# Mutations in a minibinder against a bacterial HTH arsR-type domain-containing protein

Target, HTH arsR-type domain-containing protein: MKDHDMLAVLKALSNETRLNILCWLREPEKLEPDLPEVIKQEFPGSVCVGSIQEKSGLAQSVISSYLASLLKSGLLESRRYGQYTYYRLNEKGIDAFLEQFAAKLKAKK

Starting binder: GFTPYERRVLEEFRRAIRRALRRLARQGASLEEAVRRARRLFRRYESVYSGLSREALAVMARFVARFLYVEFILN

Predicted structure:
Amino acid sequence: MKDHDMLAVLKALSNETRLNILCWLREPEKLEPDLPEVIKQEFPGSVCVGSIQEKSGLAQSVISSYLASLLKSGLLESRRYGQYTYYRLNEKGIDAFLEQFAAKLKAKK
Amino acid sequence: GFTPYERRVLEEFRRAIRRALRRLARQGASLEEAVRRARRLFRRYESVYSGLSREALAVMARFVARFLYVEFILN
Repeated sequence: MKDHDMLAVLKALSNETRLNILCWLREPEKLEPDLPEVIKQEFPGSVCVGSIQEKSGLAQSVISSYLASLLKSGLLESRRYGQYTYYRLNEKGIDAFLEQFAAKLKAKK
Repeated sequence: GFTPYERRVLEEFRRAIRRALRRLARQGASLEEAVRRARRLFRRYESVYSGLSREALAVMARFVARFLYVEFILN
């Protein structure tokens, strides 16, 4: 992960609601208990944007902007099924960030 | 009759809508909330599973009506 990518992640995490979205997606079944089977099989652990908006209580435009930020920073991944977009944690992106960040904090000049 | 694809979607939807409405009833949801949630699930299936015939969609609607009736009208 390049320094540019790390800064993008840190900026994305600097907002309480964006952080909360990540935490909610750790337990996706609480937001999306009725996930269609094709999505369970092909994109497990995902949640429709509408379910995230409902949990947050914020305007759709705000949630869409926050999801776009988290997607661009590599913390989420998405797929479209019909007219609905589903989001889930990008575990590889999150793990890469945590590893690089920890290494940077331990590095000596 | 229905295609094998449609039969699988119809059976999946039947189970999903029954489970969702039973859960809402146990949680004390109102009939109005149950109708809103059922409509949302119906529209999601309609959009996610492309190519369903008008007849298959009608059967899905009948499942919604049946389980709303059983769980929220009959008590």

None of these binders was made or assayed, and all structures and effects on binding are computed predictions.

## Helix 2 and the flanking helices

The first design carried L41V in binder helix 2, where L41 only grazed target D34. Predicted binding was weaker than for the starting binder. The variant could not be placed reliably on the target. Valine branches close to the backbone and suits helices less well than leucine, which may have unsettled helix 2.

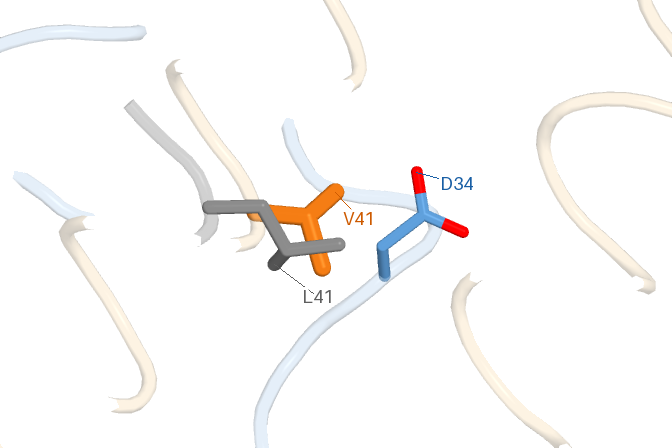
L41V beside target D34, with the old side chain in gray, the new one in orange and the target in blue. Here and below, any dashes link polar atoms that lie close in one sampled model; the text goes by what most predictions agree on, which may be fewer bonds.

E12H, R23L, R44Y and V48A were then applied to the starting binder. In helix 1, E12 had hydrogen-bonded to the backbone of target E37, and R23 had touched P33 and formed a salt bridge with D34. In helix 2, R44 had paired with target E32 and lain against P36, C48 and Y84, while V48 met I39 and Y81. The combination was expected to reduce affinity. No dependable binding mode emerged, plausibly because charge pairing and hydrophobic bulk were removed together.

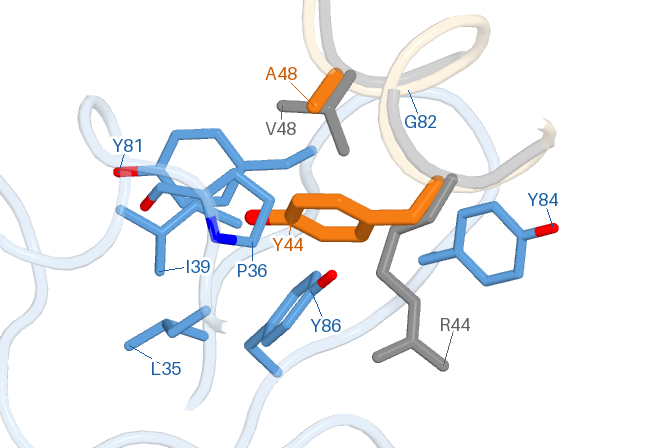
R44Y and V48A laid onto the earlier pose, near target P36, I39, Y81 and Y84.

Another design combined R40D and R44M in helix 2 with L57R and R62F in helix 3. R40 and R44 had formed salt bridges with target E54 and E32, whereas L57 and R62 had no persistent partners. Predicted binding fell below that of the starting binder, and the pose was uncertain. Removing both arginines and putting an acid near target E54 probably suited this acidic surface poorly.

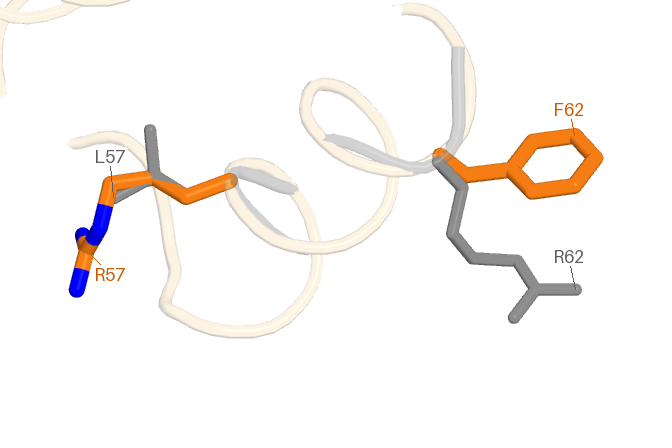
R62F and L57R laid onto the earlier pose, with no target residue close enough to show.

A65E replaced a helix 3 alanine that had no regular contact with the target. Predicted binding was much stronger, and this became the best design so far. E65 did not engage the target either, but binder R44 gained a hydrogen bond to target S51, and binder V48 exchanged its contact with I39 for one with P36. The effect was presumably indirect, and the contacts did not reveal how it arose.

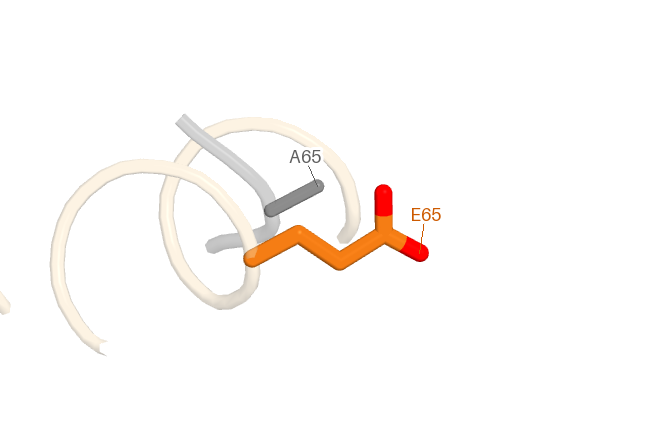
A65E, with no target residue within drawing range.

## Contacts around target P36, E37 and Y84

With A65E retained, R43L and S47R were introduced in helix 2. R43 had brushed target Y84, while S47 had rested against that ring and hydrogen-bonded to the backbone of Q83. The pair was expected to reduce affinity sharply, and no reliable complex was obtained. Arginine may have been too large for the serine's site, although neither mutation was examined alone.

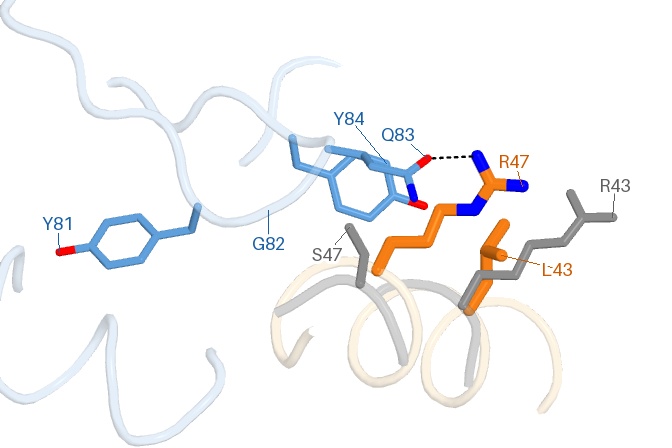
S47R and R43L beside target Y81, G82, Q83 and Y84.

E12D shortened the helix 1 glutamate that lay against target E37 and hydrogen-bonded to its backbone. Relative to the A65E design, predicted binding was weaker. D12 still touched E37 but lacked the hydrogen bond, suggesting that the shorter side chain reached the backbone less readily in this sequence context.

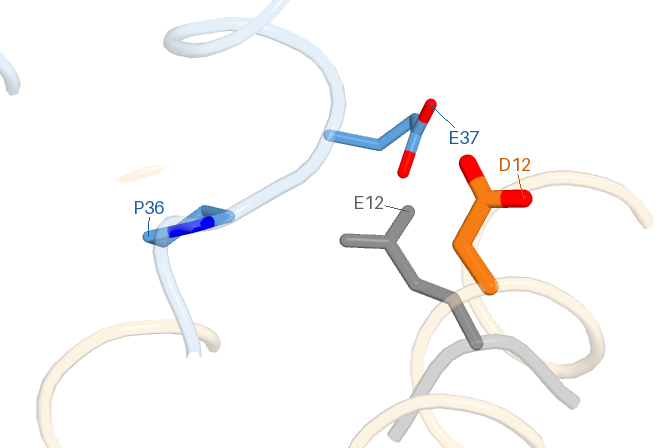
E12D next to target P36 and E37.

R44M and V48L followed. R44 had paired with target E32, hydrogen-bonded to S51 and touched C48 and Y84; V48 had contacted target P36 and Y81. These mutations were expected to reduce affinity. M44 met target P36 and Y86, L48 additionally reached V38 and I39, and binder R40 took over the bond to S51. The added packing apparently did not offset the losses, which included the E32 salt bridge and binder Y49's bond to the E37 backbone.

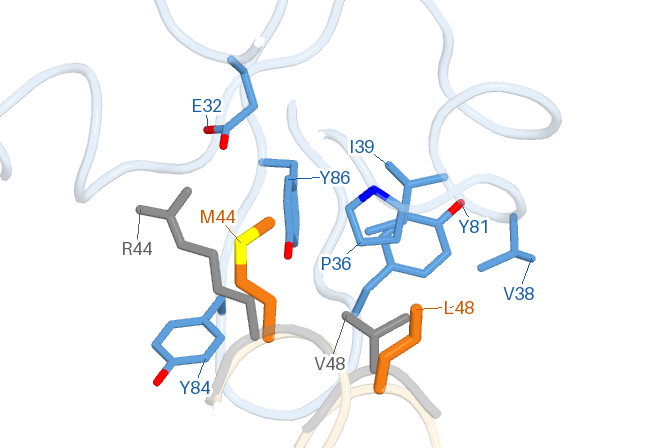
R44M and V48L among target E32, P36, V38, I39, Y81 and Y86.

R37L, R40V, L41F and V48A all altered helix 2. R37 had lightly touched target E54, R40 had formed a salt bridge with it, L41 had leaned on D34, and V48 had met P36 and Y81. Predicted binding was far weaker. L37 and V40 made no lasting contacts, F41 stayed against D34, and A48 kept only P36. Losing E54 and Y81 probably outweighed a new salt bridge between binder R19 and target D34.

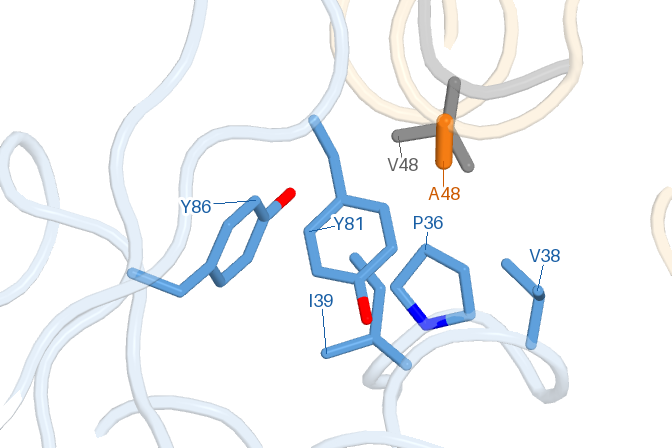
V48A with target P36, V38, I39, Y81 and Y86.

Y49L changed the binder loop after helix 2, where the tyrosine had packed against target P36 and V38 and hydrogen-bonded to the backbone of E37 and V38. The result was weaker predicted binding. L49 held none of these contacts and the binder shifted, with its R37 and R40 replacing R23 as partners of target D34. The tyrosine therefore seemed to help fix the binder's position.

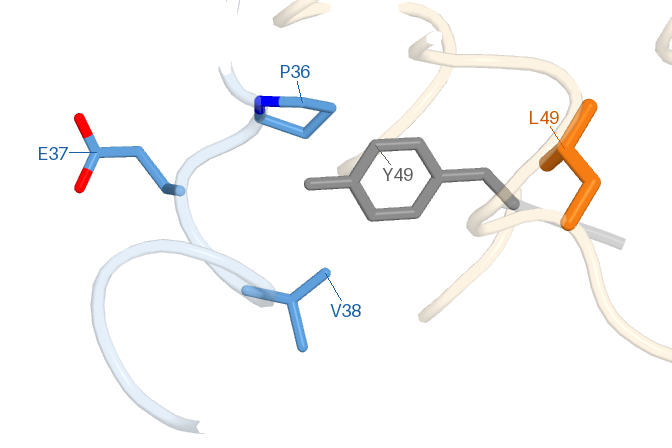
Y49L near target P36, E37 and V38.

R23S and R44Y replaced the arginines paired with target D34 and E32, respectively. A large reduction in affinity was predicted. S23 lost contact with the target, while Y44 hydrogen-bonded to E32 and also lay against L35, P36, C48 and Y84. Binder Y49 lost its bond to the E37 backbone. Even extensive aromatic packing appeared insufficient to make up for the missing charges.

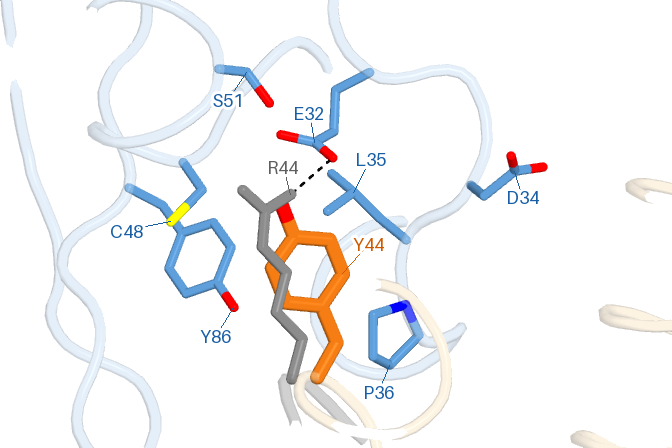
R44Y surrounded by target E32, L35, P36, C48 and S51.

In helix 1, E11R was combined with E12D. E11 had no consistent target partner, whereas E12 had bonded to the backbone of target E37. Predicted binding was weaker than for the A65E design. R11 remained unengaged, D12 again lacked the hydrogen bond, binder V48 and Y49 lost contact with target P36, and Y49 lost its bond to E37. Since E12D alone had been unfavorable, the role of E11R was unclear.

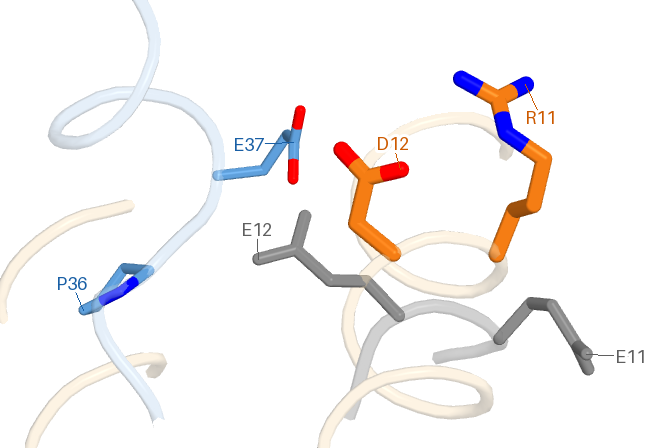
E12D and E11R with target P36 and E37.

E12R, R37K, R44H and V48F were applied together. E12 had bonded to target E37, R37 had skimmed E54, R44 had paired with E32, and V48 had rested on P36 and Y81. This design was expected to reduce affinity greatly, leaving A65E as the only retained mutation. Its placement was unresolved. Histidine, being short and mostly neutral, probably substituted poorly for arginine, and phenylalanine may have crowded the valine's site.

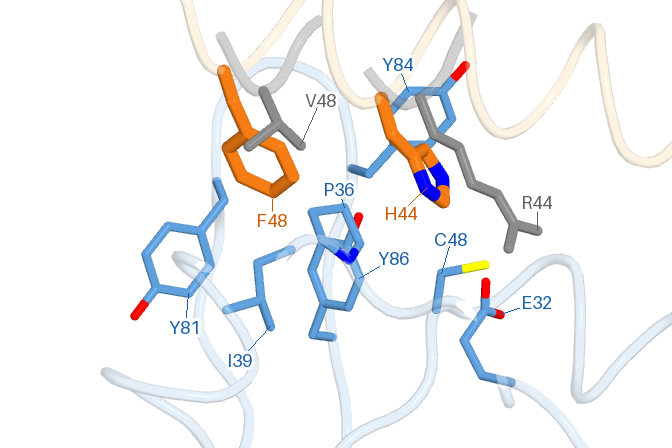
R44H and V48F near target E32, P36, I39, Y81 and Y84.

Y45F in helix 2 was paired with Y69E in helix 3. Y45 had packed against target P36, and Y69 had no stable target contact. Predicted binding was stronger, and both mutations joined A65E in the best design so far. F45 still met P36, suggesting that the hydroxyl was dispensable, and binder V48 regained target I39. E69 stayed out of the interface, and the gain could not be assigned to either mutation.

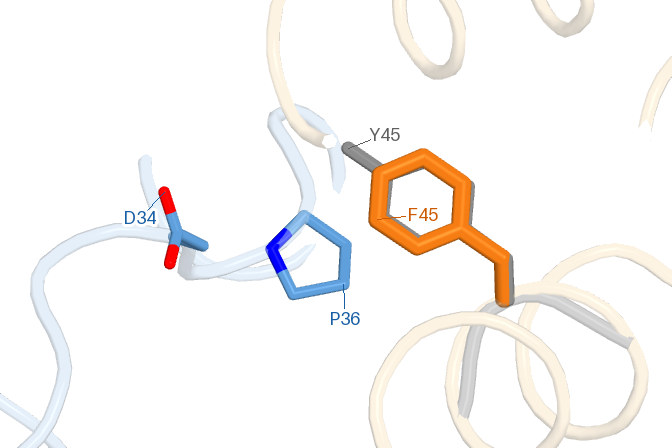
Y45F beside target D34 and P36.

On this background, R44Y and S47I replaced the arginine that bonded to target E32 and S51 and the serine that bonded to the Q83 backbone. Both had also touched target Y84. Predicted binding dropped steeply, and no convincing pose was found. Loss of the salt bridge and added bulk at position 47 were plausible causes.

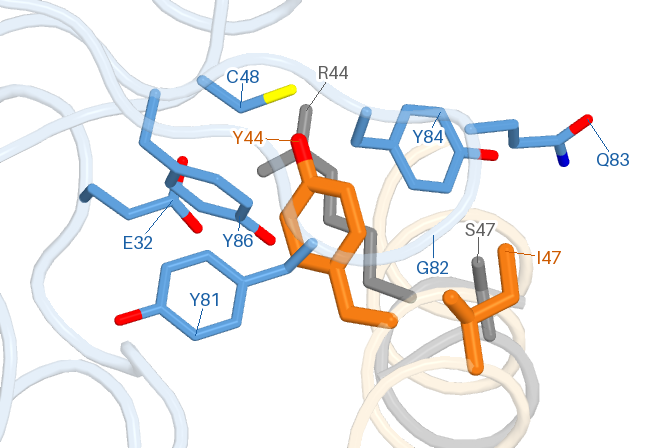
R44Y and S47I with target E32, C48, Q83 and Y84.

The next design carried R23H, R36K, R44E and V48D. The arginines had formed salt bridges with target D34, E54 and E32, respectively, and V48 had nestled against P36, I39 and Y81. The set was expected to reduce affinity substantially and was not retained. Although the complex could not be modelled with confidence, E44 probably repelled target E32, and D48 would have brought charge into a hydrophobic patch.

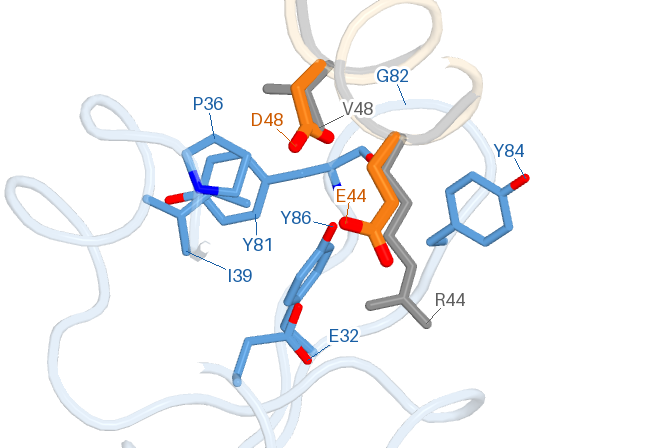
R44E and V48D laid onto the earlier pose, near target E32, P36, I39 and Y81.

## Helix 1 and positions outside the contact surface

E6D and E12D in helix 1 were combined with V35R and F42Y in helix 2. Of the original residues, only E12 had consistently touched the target, at E37. The mutations were expected to enhance affinity, and all four entered the best design so far. Here D12 kept the backbone hydrogen bond, despite lying near the negative charge of E37. The other new residues made no sustained target contacts, so the interface did not explain the gain.

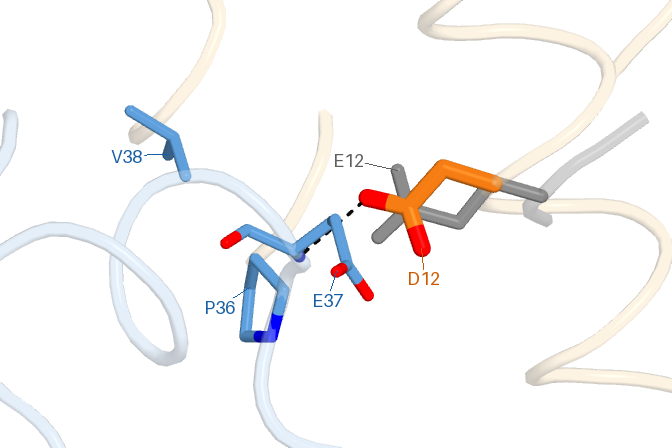
E12D alongside target P36, E37 and V38.

L31E placed an acid at a helix 2 position that had no regular target partner. Predicted binding was essentially unchanged, and L31 was kept. E31 also stayed clear of the target, consistent with a position that contributed little to recognition.

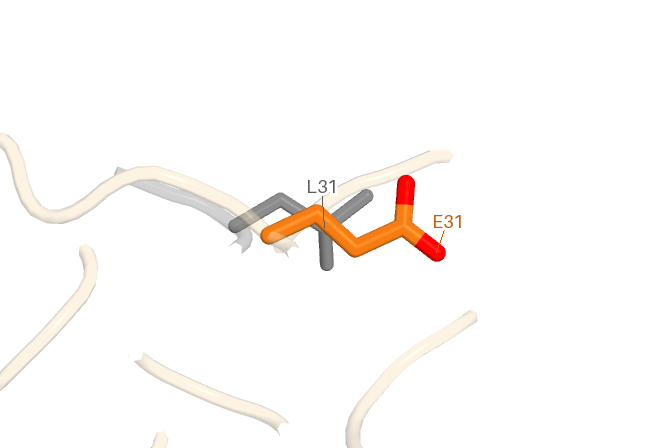
L31E, with no target residue near enough to appear.

D12E restored glutamate where D12 had touched target E37 and bonded to its backbone. Expected affinity remained about the same, so D12 was retained. E12 made the same contacts without the close approach of like charges. Together with the earlier E12D designs, this suggested that the hydrogen bond mattered more than which acid occupied the position.

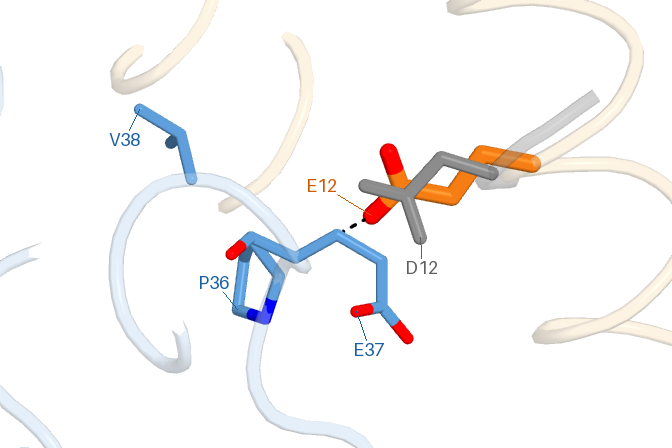
D12E beside target P36, E37 and V38.

## The interface as a whole

The best design overall carried E6D, E12D, V35R, F42Y, Y45F, A65E and Y69E. Its interface was modelled with confidence, and its predicted binding was far stronger than that of the starting binder.

Final binder: GFTPYDRRVLEDFRRAIRRALRRLARQGASLEEARRRARRLYRRFESVYSGLSREALAVMARFVERFLEVEFILN

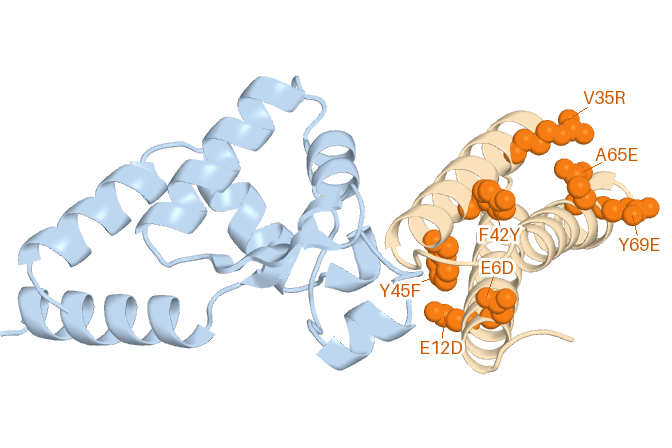
The final complex, with the target in pale blue, the binder in pale orange and the side chains that differ from the start as orange spheres.

The predictions favored a binder that met the target's acidic residues with arginines: R19 and R23 at target D34, R37 and R40 at E54, and R44 at E32 and S51. Every design that replaced R44 had weaker predicted binding, although each carried other mutations too. Around target P36, I39 and Y81, the favored arrangement was an aromatic ring at binder position 45 and valine at 48, with leucine at 41 beside target D34. The target backbone was held by binder S47 at Q83, by Y49 at E37 and V38, and by an acid at position 12 that maintained its bond to E37.

The changes to avoid, judging mostly from combined mutations, were neutralizing or reversing the interface arginines, enlarging S47, resizing or charging V48, and replacing Y49 with leucine. The predicted gains came from designs that preserved this contact chemistry while adding charged or polar residues outside it, most clearly glutamate at binder position 65.